# A helical minibinder against a Marivirga DUF3347 protein

The target was a DUF3347 domain-containing protein from Marivirga, and the sequence used may be just one domain of it.

Target sequence: MRIQILTVAVCLTSILFSSCNTQSSEQKSETAVDSEVSVTDDGAQNLKAGTVSKEQLEGMLSAYFNIKNALVDTHAENAKSATNELIKHISDGMHSIQEVAKKIQERETIDQIREDFEVLSQDIYKLIKENPEVEKETVYKQYCPMALDNKGAFWLSNQEEIKNPYFGNKMLKCGKVQEKL

The site lay mostly on loops and strands between target Y143 and Q178, where P145, M146, F167 and M171 offered nonpolar surface among lysines and exposed backbone. The target's N-terminal helix lay alongside. All structures and effects on binding here were computed, and none was measured.

The starting binder had 67 residues and faced the site with two helices: QEEIEEIMYRLMKRIFKELMKEFAEEVLKNEPGLSEEEYKEIMEEFKFDLMQFLWDIFQEIMDELNQ

Predicted structure:
Amino acid sequence: MRIQILTVAVCLTSILFSSCNTQSSEQKSETAVDSEVSVTDDGAQNLKAGTVSKEQLEGMLSAYFNIKNALVDTHAENAKSATNELIKHISDGMHSIQEVAKKIQERETIDQIREDFEVLSQDIYKLIKENPEVEKETVYKQYCPMALDNKGAFWLSNQEEIKNPYFGNKMLKCGKVQEKL
Amino acid sequence: QEEIEEIMYRLMKRIFKELMKEFAEEVLKNEPGLSEEEYKEIMEEFKFDLMQFLWDIFQEIMDELNQ
């Protein structure tokens, strides 16, 4: 199966080389908005310095990393179990995180969970950025431009090593560290 | 001016889309008896092989440019 697919791919490379050489190389989409979409801070707008304790943030991050690791392993049920643990640490004011965590529990496929995980990752990132005074372990913001059908997506990790939660083993090493938090 | 990294990611994504399109056309042309399930498996395997190939090449190029 893989050998036959590679043979077809080699043939396609020859055909594409002939076709694509006559095409203009200009991309029309001149200004892609940065991967930092101007996402309004709907769920975390009311967070203030001191609204998240060190213990609460540690618990939320621990649960978040367990969700990430379950998605790296392509284990949908483990991702849901870790999401239940995350819910135990959420305060009443964390509406966006509560909403996405509930959605994850209702999902039927791992691909749907991975879509929600991107939203969760944005919310946790925002929480960290809005509470810079709260002590925590080192967190890495990691990014793969091909995640979620080439939209690009980031996630957070307590390890510098890239293990992609949107692809798991299919593209485990797709990613770069963008920021150290 | 333009960020080289952003340009390279846009180029990588364009190449990916073009090759997926050409491969799909060749599979349908050369394998007309495939079941829907067999077609999906072939396309998914090629997709990830191509993604990995382009990712590796573009990271090597980016590393060379940053020296």

Each mutant was built on the incumbent, the best design up to that point, and compared with it.

## The binder's loop and first helix

E31Y replaced a glutamate in the binder's loop that had no consistent contact with the target. Predicted binding was about the same, and the starting design stayed. The pose shifted, but the tyrosine found no lasting partner either.

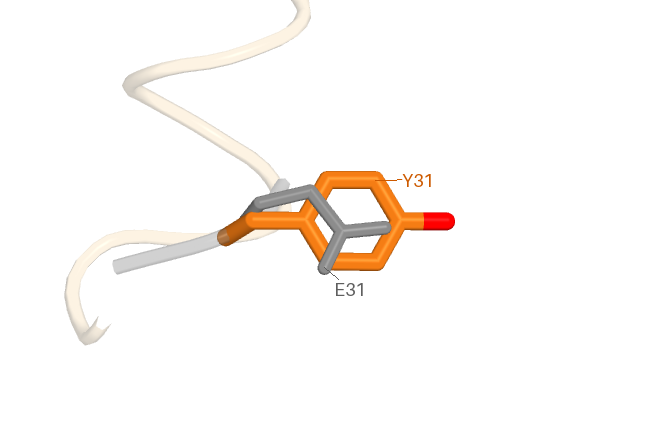
E31Y, with the old binder overlaid on the new pose and no target residue near enough to draw; close-ups show old side chains in gray, new ones in orange and target residues in blue. Throughout, dashed lines are the polar contacts of just the one model drawn; a bond that most other predictions lack is treated as absent in the text.

K13Q changed a first-helix lysine that lay against target P145 and N150 and hydrogen-bonded to their backbone. The substitution was predicted to strengthen binding, and this mutant became the incumbent. Glutamine kept those hydrogen bonds and added one from its own backbone to N150. In the shifted pose, binder E5 settled against target K176, and binder E22 against target I15. An amide can both donate and accept hydrogen bonds, so it may suit this exposed backbone better than a long, positive side chain near target K151.

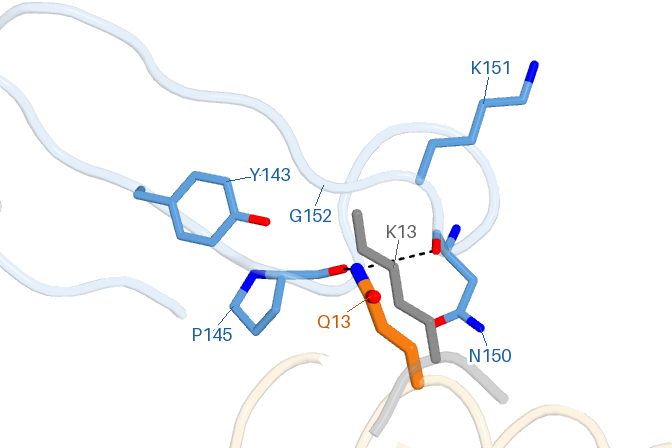
K13Q beside target Y143, P145, N150, K151 and G152.

E5Q removed the charge from a first-helix glutamate that rested on target K176 and formed a salt bridge with it. The mutant came out level in the prediction and was set aside. With the pose shifted, glutamine only grazed the lysine, which suggested that the ion pair had contributed little, as is common when water can compete.

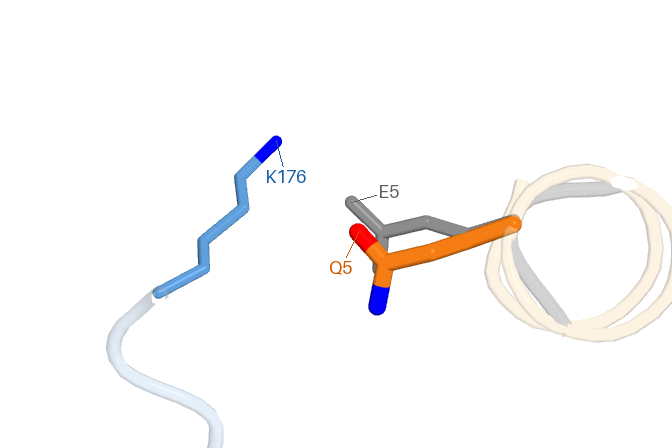
E5Q near target K176, with the old binder overlaid on the new pose.

## Facing the target's N-terminal helix

E26L put leucine in place of a first-helix glutamate that leaned on target C11. Affinity was expected to stay much the same, so E26 remained. The pose moved, leucine made no persistent contact, and binder L19 left target I15. The added nonpolar surface apparently went unused.

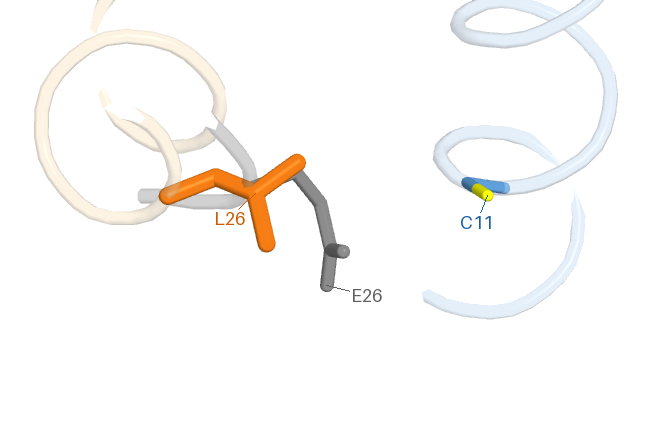
E26L near target C11.

E45D shortened a second-helix glutamate that just brushed target M1. Predicted binding was essentially unchanged, and the incumbent stood. Aspartate lost even that contact in a shifted pose, probably with little at stake.

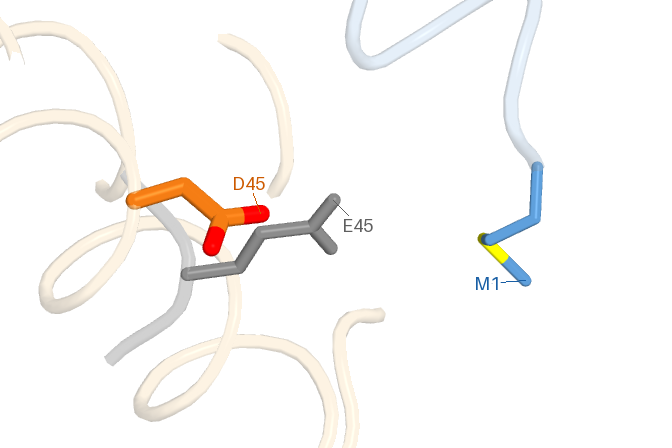
E45D near target M1.

## Around target P145, M146 and F167

Y9F took the hydroxyl off a first-helix tyrosine that sat against target Y143 and P145. This was expected to enhance affinity, and F9 joined Q13 in the incumbent. Phenylalanine kept both contacts and also reached target K176, as did binder W55. The hydroxyl had shown no hydrogen bond to the target, so a plain ring may have fitted more easily against the proline and the lysine's hydrocarbon stem.

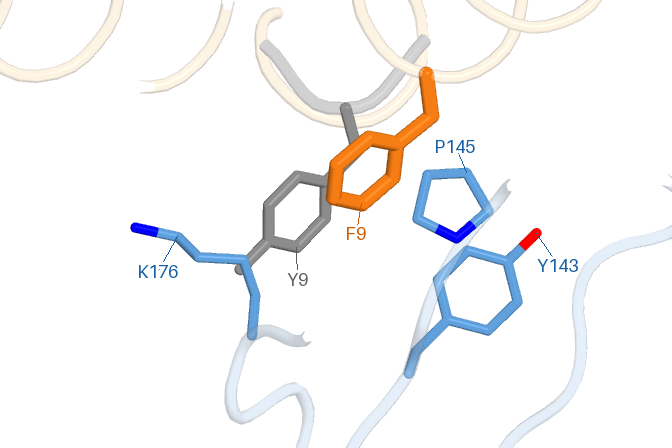
Y9F among target Y143, P145 and K176.

F48L exchanged a second-helix ring lying on target F167, K170 and M171 for a smaller, branched side chain. The prediction put the mutant about even with the incumbent, which kept F48. Leucine only skimmed F167 and K170, and the pose shifted. Binder E44 lost its salt bridge to target K170, while binder E5 and Q52 lost their packing against target K176 and M171, respectively. A new salt bridge from binder K47 to target D149 may have offset these losses.

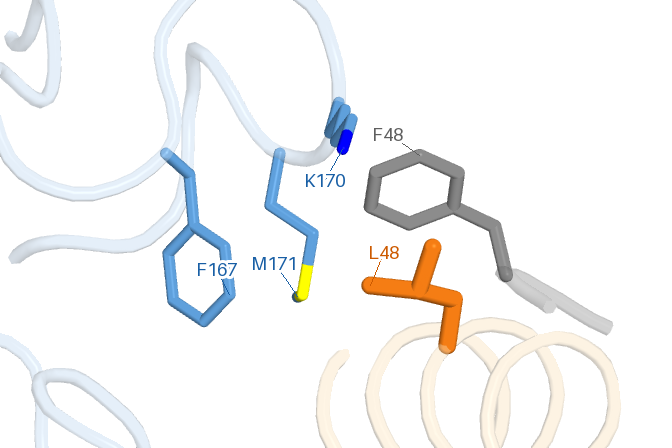
F48L beside target F167, K170 and M171.

M12W enlarged a first-helix methionine that nestled against target P145 and M146. Predicted binding was weaker, and the methionine was retained. Tryptophan touched only M146, and in the altered pose binder E44 lost its salt bridge to target K170 and binder W55 slipped off target K176. The rigid indole was probably too bulky for a space that a flexible chain could fill.

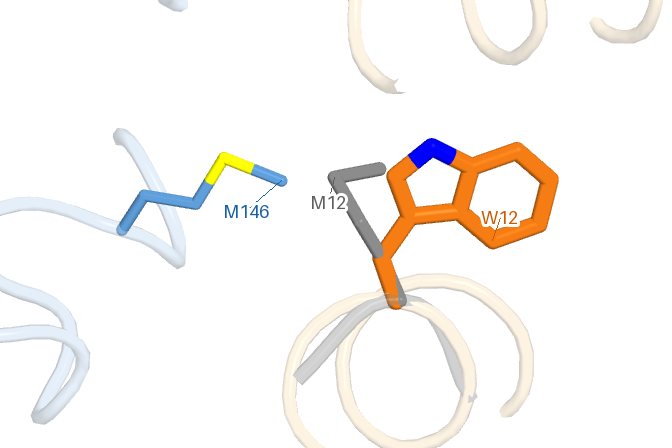
M12W beside target M146, with the old binder overlaid on the new pose.

## The margins of the interface

V27I added a carbon to a first-helix valine with no regular target contact. The mutant came out neither ahead nor behind in the prediction and was not adopted. Isoleucine likewise stayed clear of the target, although the pose shifted and binder W55 lost its contact with target K176.

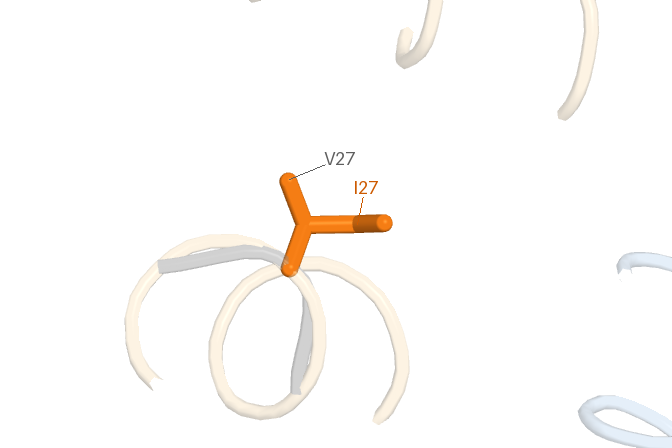
V27I, with the old binder overlaid on the new pose and no target residue close enough to draw.

L50M altered a second-helix leucine that had no stable partner on the target. No real change in affinity was predicted, and leucine stayed. Despite a shift in pose, the more flexible methionine gained no dependable contact.

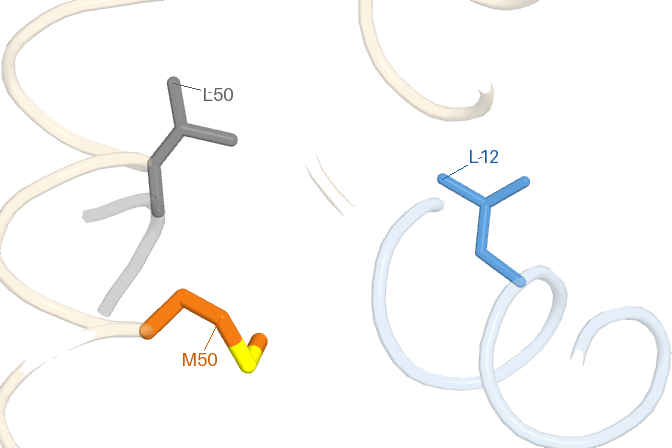
L50M near target L12.

E60D trimmed a second-helix glutamate that also lay outside the interface. Predicted binding held steady, so the incumbent was kept. Aspartate remained out of contact. Binder W55 again parted from target K176, suggesting that this contact alone mattered little.

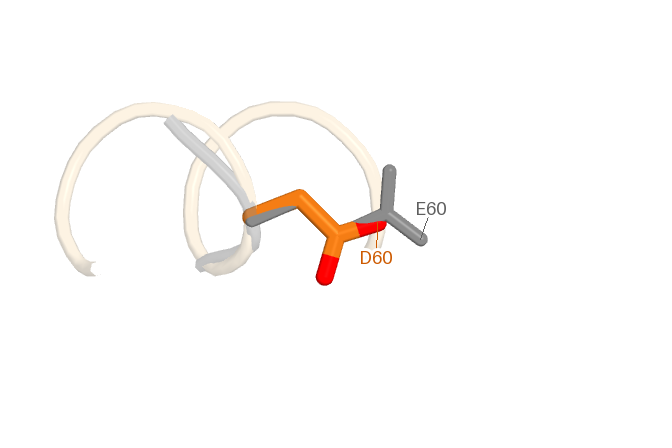
E60D, with the old binder overlaid on the new pose and no target residue within drawing range.

E26Q returned to binder E26, which in the current incumbent only glanced off target V8. The substitution was expected to leave affinity about where it was, and it was not carried forward. Glutamine made the same faint contact in a shifted pose. As with leucine earlier, removing this charge seemed immaterial.

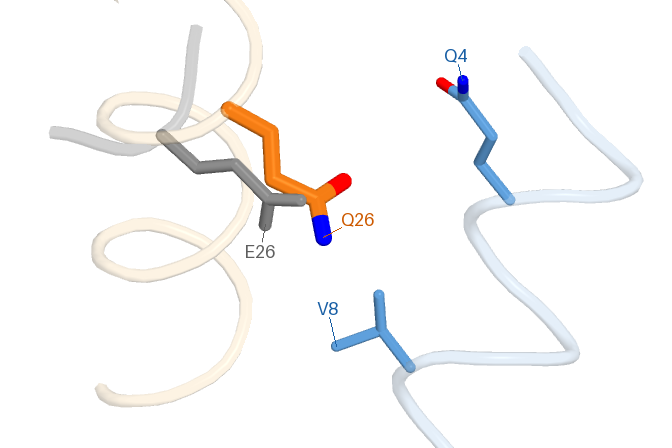
E26Q near target Q4 and V8.

I42D introduced a charge at a binder isoleucine that rested on target M1. The two designs were roughly tied in the prediction, and I42 remained. The pose moved, aspartate made no lasting contact, and binder E5 came away from target K176. The target's N-terminal tip apparently offered little to hold.

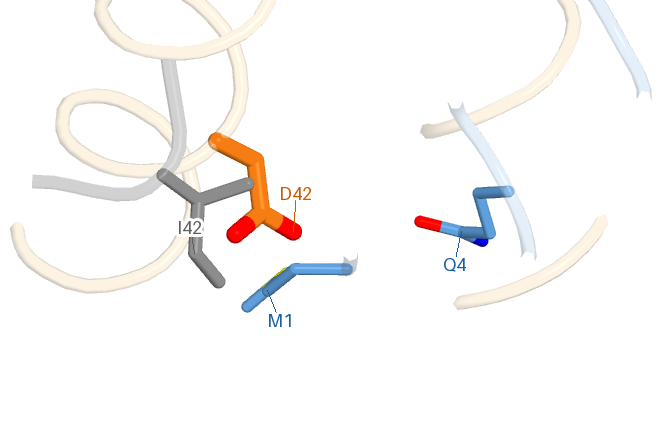
I42D near target M1 and Q4.

## From target N150 to the stretch at M171–K176

F16M replaced a first-helix phenylalanine that lay against target N150. The mutant came out ahead in the prediction and became the incumbent, with F9 and Q13 still in place. Methionine kept N150 and extended to target M146. As the pose adjusted, binder M12 gave up M146 and binder E5 no longer lay against target K176. A flexible chain may have followed the surface between N150 and M146 better than a flat ring could.

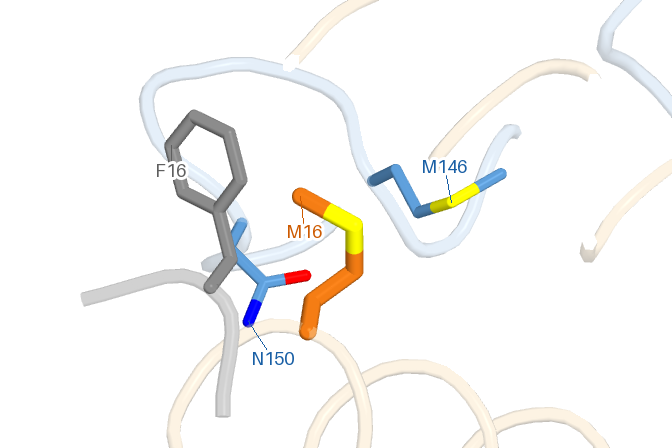
F16M beside target M146 and N150.

W55M changed a second-helix tryptophan that spanned target P145, M146, M171, C174, G175 and K176 and hydrogen-bonded to the backbone of target K173. Predicted binding was far weaker, and W55 stayed. The mutant could not be placed reliably on the target, so its contacts were unknown. Methionine lacks both the indole's broad face and its NH donor, and either loss, or both, may have removed an anchor.

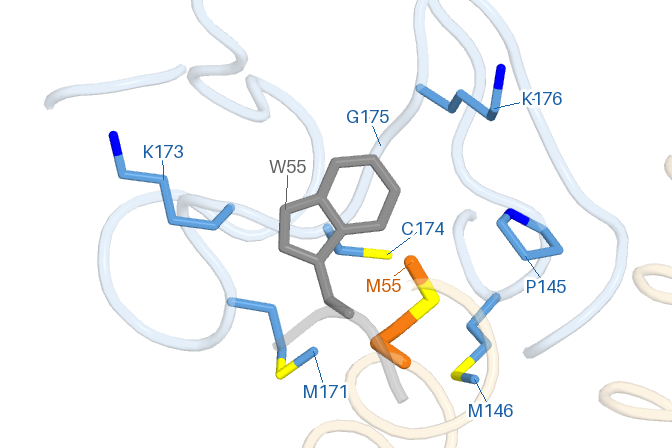
W55M with target P145, M146, M171, K173, C174, G175 and K176.

## What the target wants

The best design carried Y9F/K13Q/F16M. Its predicted binding was far stronger than that of the starting design, and its interface was modelled with confidence.

Final sequence: QEEIEEIMFRLMQRIMKELMKEFAEEVLKNEPGLSEEEYKEIMEEFKFDLMQFLWDIFQEIMDELNQ

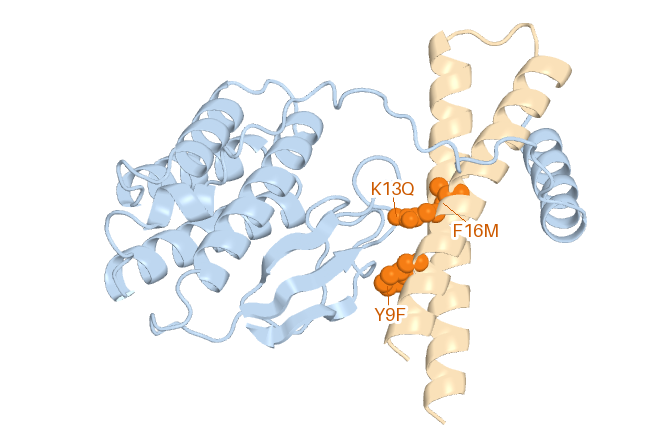
The whole final complex, with the target in pale blue, the binder in pale orange and side chains that differ from the start as orange spheres.

The predictions favored an interface centered on target P145 and M146 and the neighboring loops. On the binder's second helix, that meant tryptophan at 55, covering nonpolar surface and bonding to the backbone of target K173. Binder F48, M51 and Q52 covered the patch around target F167 and M171, though leucine was tolerated at 48 and the other two were not varied.

On the first helix, the predictions favored a plain aromatic ring at 9, against target Y143, P145 and K176. They preferred a neutral amide at 13, which in the final model bonded to the backbone of target P145 and K151, and flexible methionines at 12 and 16.

The substitutions to avoid, by these predictions, were a bulky ring at binder position 12 and, above all, methionine in place of W55. Individual salt bridges to the target's lysines appeared dispensable, and changes facing its N-terminal helix or away from the interface brought no predicted gain.